# Editing a minibinder against an acyl-CoA synthetase

Our target was an acyl-CoA synthetase from Alphaproteobacteria: MAKLHELAKVIRSKNAGALLLTLDIMFDNEEAYRTVFDSGVLSPRKIASLYNLSDNQVEIIAFEVALAIKITIPRHTTAGSPGDSDVYGAQQHAPLLDLEITSG

We started from this 91-residue minibinder: GLEYTFEERGDEVVLRARYRSRRGDDVTAEAVLLNRERMSSSDSDERLYFFRLRYRVRGETYEDFFVYRASRIDPEELAEIVRVLIESTLQ

Predicted structure:
Amino acid sequence: MAKLHELAKVIRSKNAGALLLTLDIMFDNEEAYRTVFDSGVLSPRKIASLYNLSDNQVEIIAFEVALAIKITIPRHTTAGSPGDSDVYGAQQHAPLLDLEITSG
Amino acid sequence: GLEYTFEERGDEVVLRARYRSRRGDDVTAEAVLLNRERMSSSDSDERLYFFRLRYRVRGETYEDFFVYRASRIDPEELAEIVRVLIESTLQ
Repeated sequence: MAKLHELAKVIRSKNAGALLLTLDIMFDNEEAYRTVFDSGVLSPRKIASLYNLSDNQVEIIAFEVALAIKITIPRHTTAGSPGDSDVYGAQQHAPLLDLEITSG
Repeated sequence: GLEYTFEERGDEVVLRARYRSRRGDDVTAEAVLLNRERMSSSDSDERLYFFRLRYRVRGETYEDFFVYRASRIDPEELAEIVRVLIESTLQ
């Protein structure tokens, strides 16, 4: 088993206007991308659970050619993880870092 | 092309970049290191580098945050990552 941050090359969080947050996961090799994408772990249900949202508030788009996955969700005032401070939104992607990726 | 400067003084790391976007706009960007951490469950010498990215296009300022995984910061690679992240937003 591997954690998402061990497979991804870059994980980005970005405010998309006043109402939305985008999370981008970028890989530098096809094997890592396939491992994460094919695991099914990055699903609307899992993301909604991590960010305390409803499944229908989560949009996930995979860009296979670019080896990237983009997640779009509503902005949320709650900090991402207990015990960690979300200074300037710098850790909005924190719930993703330790996601366990189960491969085979 | 992509022009950049990279300054590293102790824990202070700043990459500044300038380039012309695919649509022909001038882009200026600054990535500032906020924190670095060891990989939590690996024997790897890689670290996670947490950056705040600010960039300006057509008079508007944008702010992103990203985590970059590497053994050490490679300025050329980081500059290219910054450009890729910005272009993915501007598309």

Every structure and binding effect I'll describe was computed from models, not measured.

## F65H

The first edit was F65H, on binder strand 5. The phenylalanine paired its backbone with target S13 and rested against target Y88 and A90. If the binder took this edit, the prediction went, it would bind more strongly.

Histidine kept the S13 pairing and the A90 contact but left Y88, while binder V67 gained packing against target I11. Perhaps a smaller, more polar ring suited this spot. F65H was carried forward.

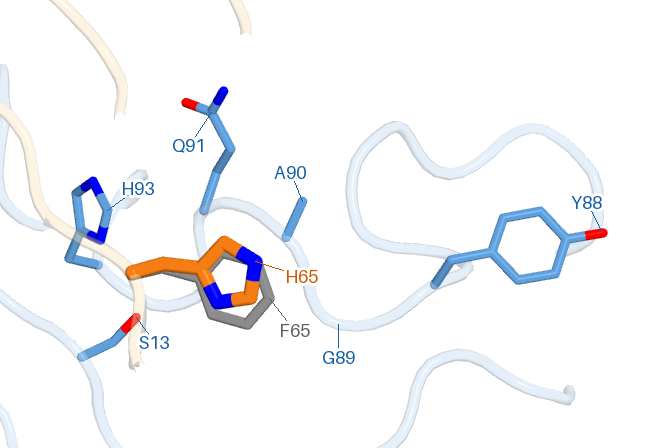
F65H, with the old side chain in gray, the new one in orange, and target residues including S13, Y88 and A90 in blue. In every panel, a dashed line is a polar contact in that particular model; the text counts only contacts that most of the models share.

## F50Y and R69L

Next came F50Y with R69L. On binder strand 4, F50 touched target Q91 and L97. On strand 5, R69 lay against target E6 and hydrogen-bonded to the target backbone at H5, A8 and K9. The pair, compared with the running best, was predicted to reduce affinity sharply.

The pose shifted, and the tyrosine met target H93. Leucine held on to K9 and packed against its neighbors, but lost the bonds to H5 and A8. That loss was a plausible cause, though the edits weren't separated.

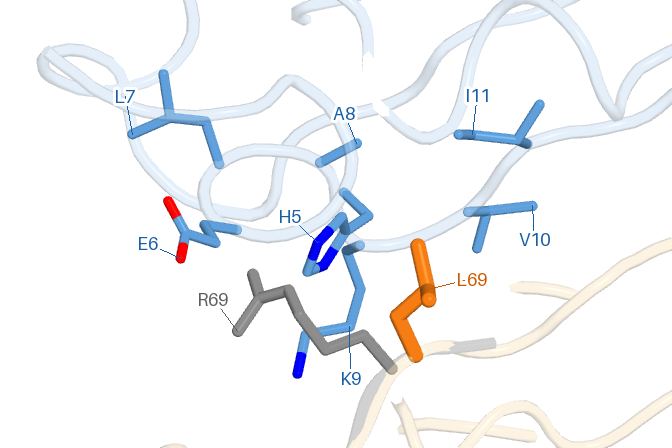
R69L beside target residues H5 through I11.

## R69Y and I81F

This variant combined R69Y, at that same arginine, with I81F on binder helix 1, where isoleucine touched target V10. So here was the deal: predicted binding was far worse.

No reliable pose emerged, so there were no contacts to tell us which edit was responsible.

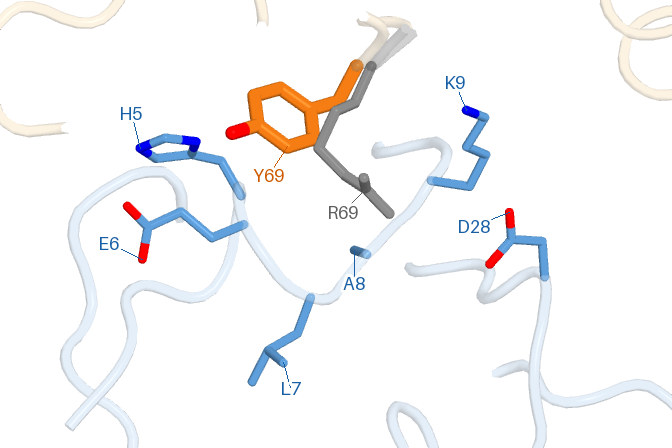
R69Y with target H5, E6, A8 and K9.

## F66K

F66K replaced a strand 5 ring that lay against target V10 and R12. Going by the models, it probably impaired binding severely.

The binder could not be placed with confidence. My guess is that lysine gave up a broad packing surface and brought positive charge too near R12.

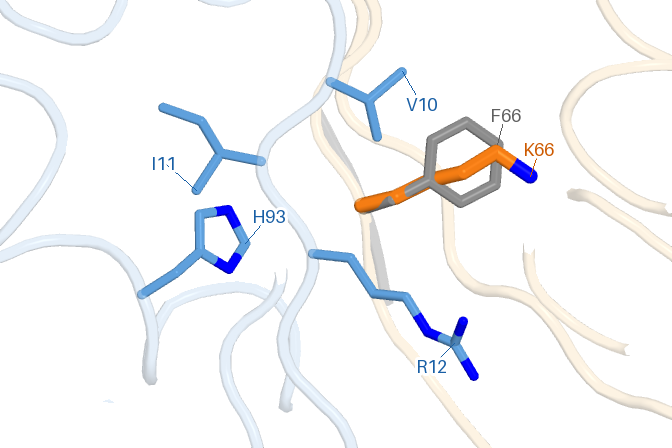
F66K alongside target V10, I11, R12 and H93.

## L85Y

On helix 1, L85Y changed a leucine that nestled among target V10, R12 and M26, with its backbone hydrogen-bonded to R12. Applied to this binder, the edit yielded a much looser predicted complex.

Again the pose was uncertain. Tyrosine may have been too bulky or too polar for the space.

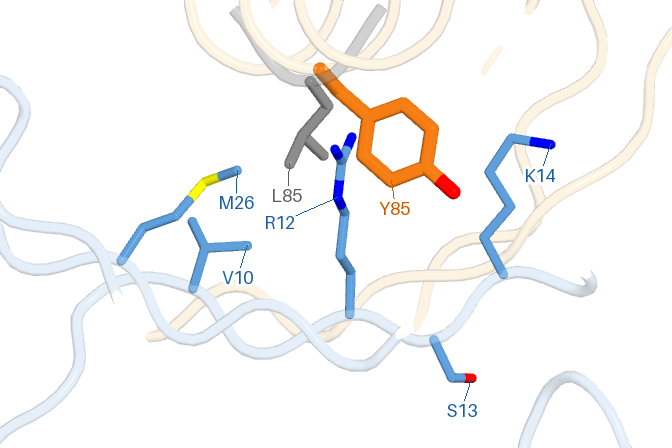
L85Y among target V10, R12 and M26.

## L85Q

What about L85Q, at the same leucine between target V10, R12 and M26? With this edit, the binder was expected to bind far less strongly.

Glutamine retained the R12 and M26 contacts but lost V10, and packing on target Q91 and I11 dropped away elsewhere. Both replacements suggested a preference for a compact, nonpolar side chain.

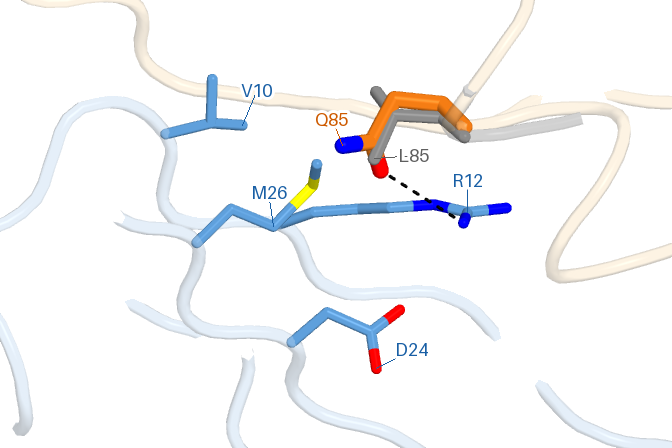
L85Q with target V10, R12, D24 and M26.

## R69Y

Then R69Y came alone, replacing the arginine that reached the backbone of target H5 and A8. Against the running best, it was predicted to reduce affinity greatly.

There was no dependable pose. So R69Y could do the damage without I81F, presumably because a rigid ring couldn't reproduce arginine's reach and hydrogen bonds.

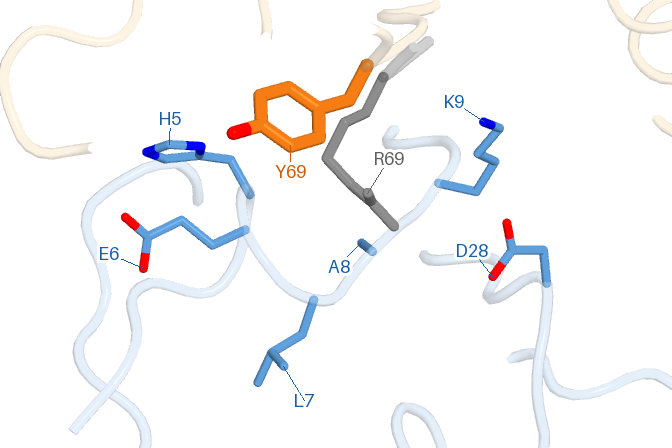
R69Y near target H5 through K9 and D28.

## D64I

D64I removed a strand 5 aspartate that touched target R12 and K14 and formed a salt bridge with R12. Here was the story with this variant: it bound much worse in the models.

Isoleucine still touched both residues, but the salt bridge was gone, as was the hydrogen bond from binder T89 to target R12. Packing alone apparently couldn't satisfy this positively charged patch.

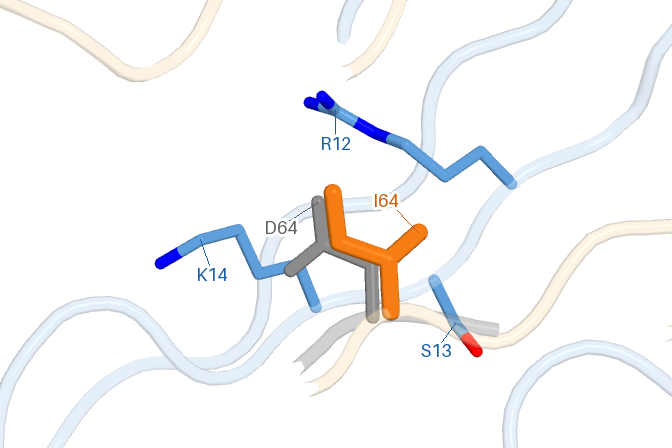
D64I opposite target R12, S13 and K14.

## T61D

Earlier along strand 5, T61D changed a threonine with no lasting target contact. It probably improved binding, according to the prediction.

Aspartate made no lasting contact either, and binder S40 lost its hydrogen bond to target H5, so the contacts didn't explain the gain. Longer-range attraction to the target's basic residues was one possibility. T61D joined F65H in the running best.

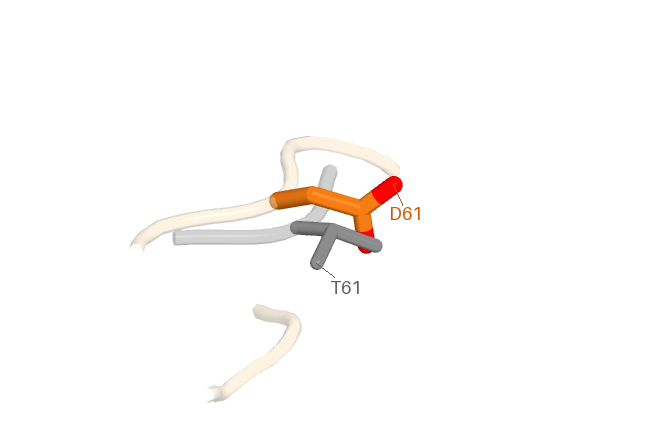
T61D, with no target residue close enough to draw.

## R69Q

R69Q put a neutral, polar side chain in place of the arginine bonded to target H5 and A8. Applied to the running best, it yielded a far looser binder, as modelled.

Glutamine preserved the contacts with target E6 and K9, but not those two bonds. Every replacement here was consistent with a need for arginine's long reach and charged, hydrogen-donating tip.

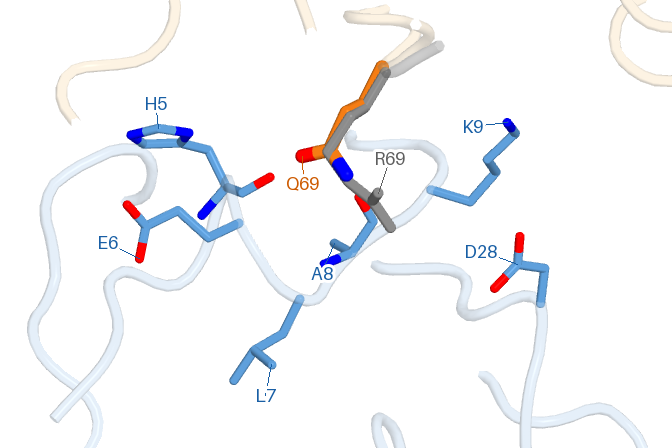
R69Q next to target H5, E6, A8 and K9.

## M39L

In a binder loop, M39L swapped a methionine that leaned on target H5 and E6. Edited this way, the binder was predicted to bind about as strongly.

Leucine touched the same pair, and the backbone of binder S41 gained a hydrogen bond to E6. Either nonpolar side chain seemed adequate. The running best kept methionine.

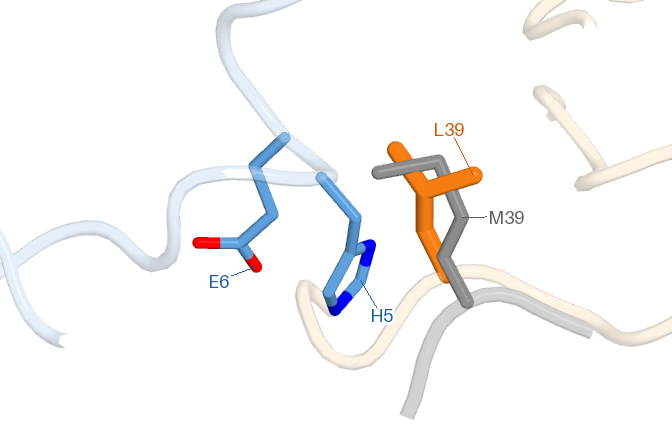
M39L against target H5 and E6.

## H65I

H65I revisited the binder's histidine, which now paired with target S13, touched G89 and A90, and hydrogen-bonded to the G89 backbone. Compared with the running best, it was predicted to lower affinity.

Isoleucine maintained the pairing and packing but lost the bond to G89. Histidine had now outdone two nonpolar residues, which suggested that its polarity mattered.

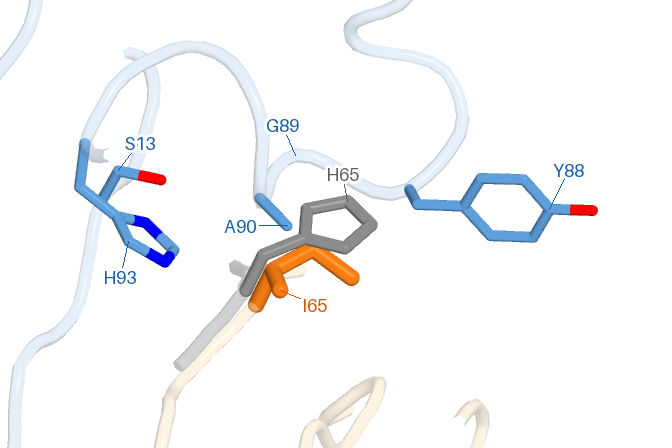
H65I with target S13, G89 and A90.

## L48F and S88Y

L48F changed a strand 4 leucine resting on target H5, while S88Y changed a helix 1 serine that only grazed target R12 and K70. The deal with this pair was much worse predicted binding.

Phenylalanine still met H5, and tyrosine reached target D24, M26, F63 and K70, but binder V84 came off M26. The added bulk may have disturbed the fit, though neither edit could be blamed individually.

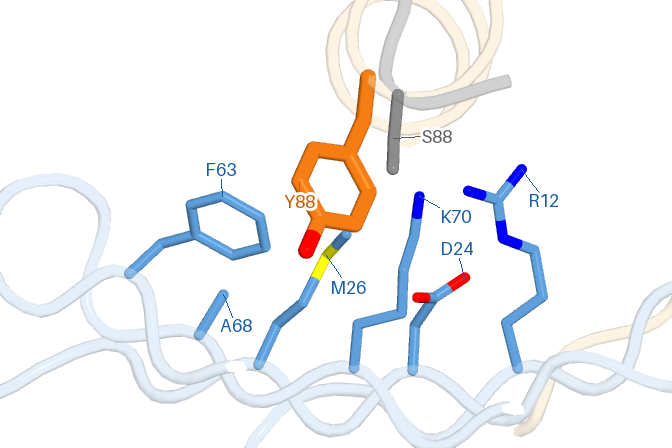
S88Y amid target R12, D24, M26, F63 and K70.

## I81R

I81R replaced the helix 1 isoleucine that covered target V10. By the calculations, it probably impaired binding a great deal.

Arginine touched both V10 and target K9. The likely trouble was putting a positive charge on a nonpolar patch, right beside a lysine.

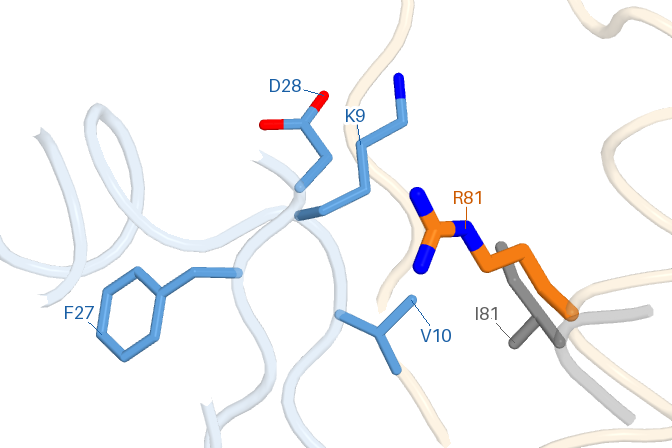
I81R near target K9, V10, F27 and D28.

## L33K and D43P

L33K, on binder strand 3, came with D43P, in a loop. Neither original residue held a steady contact with the target. Applied together, the edits yielded a tighter predicted binder.

The new residues also stayed off the target, but the loop's contacts changed. Binder M39 left target H5 and E6, binder S41 hydrogen-bonded to H5, and binder R38 formed a salt bridge with target D98, despite approaching the like-charged K3. Proline might have reshaped the loop, but neither edit was tested alone. Both were carried forward.

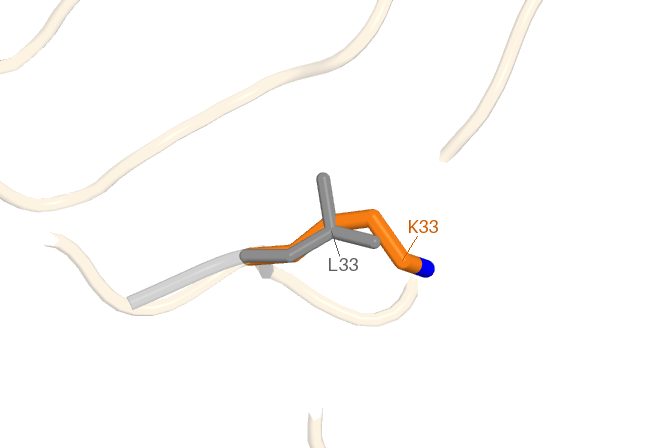
L33K, with no target residue within drawing range.

## Y62W

Y62W enlarged a strand 5 residue that just brushed target K14. If the binder carried this edit, it was expected to bind roughly as strongly.

Tryptophan found no stable contact, so there was apparently little at stake. The tyrosine stayed.

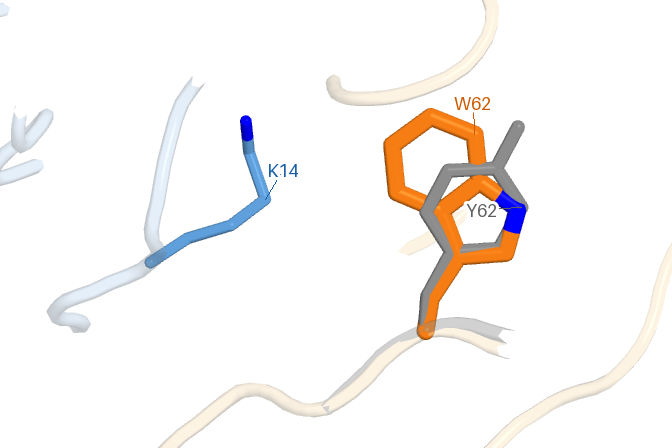
Y62W and target K14.

## F50M

F50M replaced the strand 4 phenylalanine lying on target L97. Compared with the running best, it was predicted to leave affinity about the same.

Methionine only skimmed target A90, and binder V67 lost its packing on target I11. Those lost contacts seemed dispensable here, but the edit was not kept.

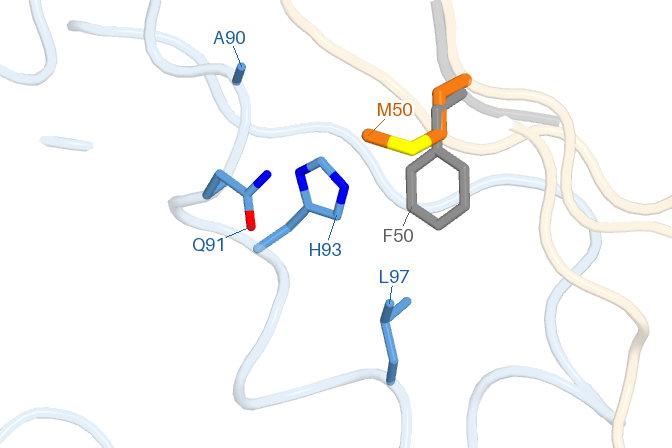
F50M with target A90, Q91, H93 and L97.

## The design with L33K, D43P, T61D and F65H

The overall best carried these four edits, had a confidently modelled interface, and was predicted to bind far better than the starting design.

Here is its sequence: GLEYTFEERGDEVVLRARYRSRRGDDVTAEAVKLNRERMSSSPSDERLYFFRLRYRVRGEDYEDHFVYRASRIDPEELAEIVRVLIESTLQ

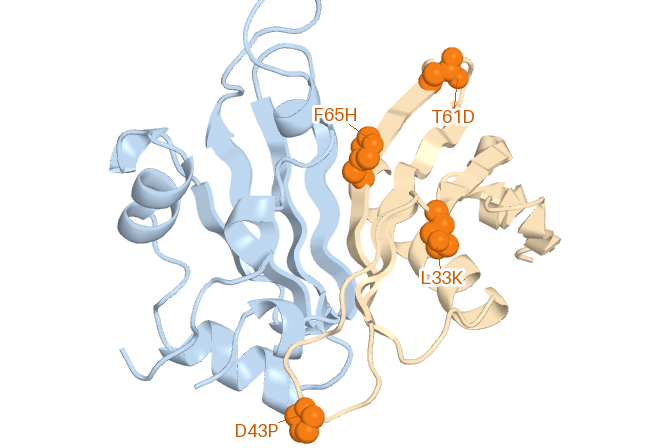
The whole final complex, with the target in pale blue, the binder in pale orange, and side chains that differ from the start as orange spheres.

So what did this target want? The predictions favored a binder strand pairing its backbone, at positions 65, 67 and 69, with target S13, I11 and K9. Along that strand, they favored aspartate at 64 to meet target R12, histidine at 65, phenylalanine at 66 over target V10 and R12, and arginine at 69 to reach the backbone of target H5 and A8.

On the binder's helix, they favored nonpolar I81 and L85 against target V10, and possibly a small residue at 88. Binder positions 39, 50 and 62 tolerated conservative swaps, and some gains came from positions with no steady target contact.

What would the predictions have us avoid? Replacing the binder's R69, removing the acid at 64, placing positive charge at 66 or 81, and putting a polar or oversized side chain at 85.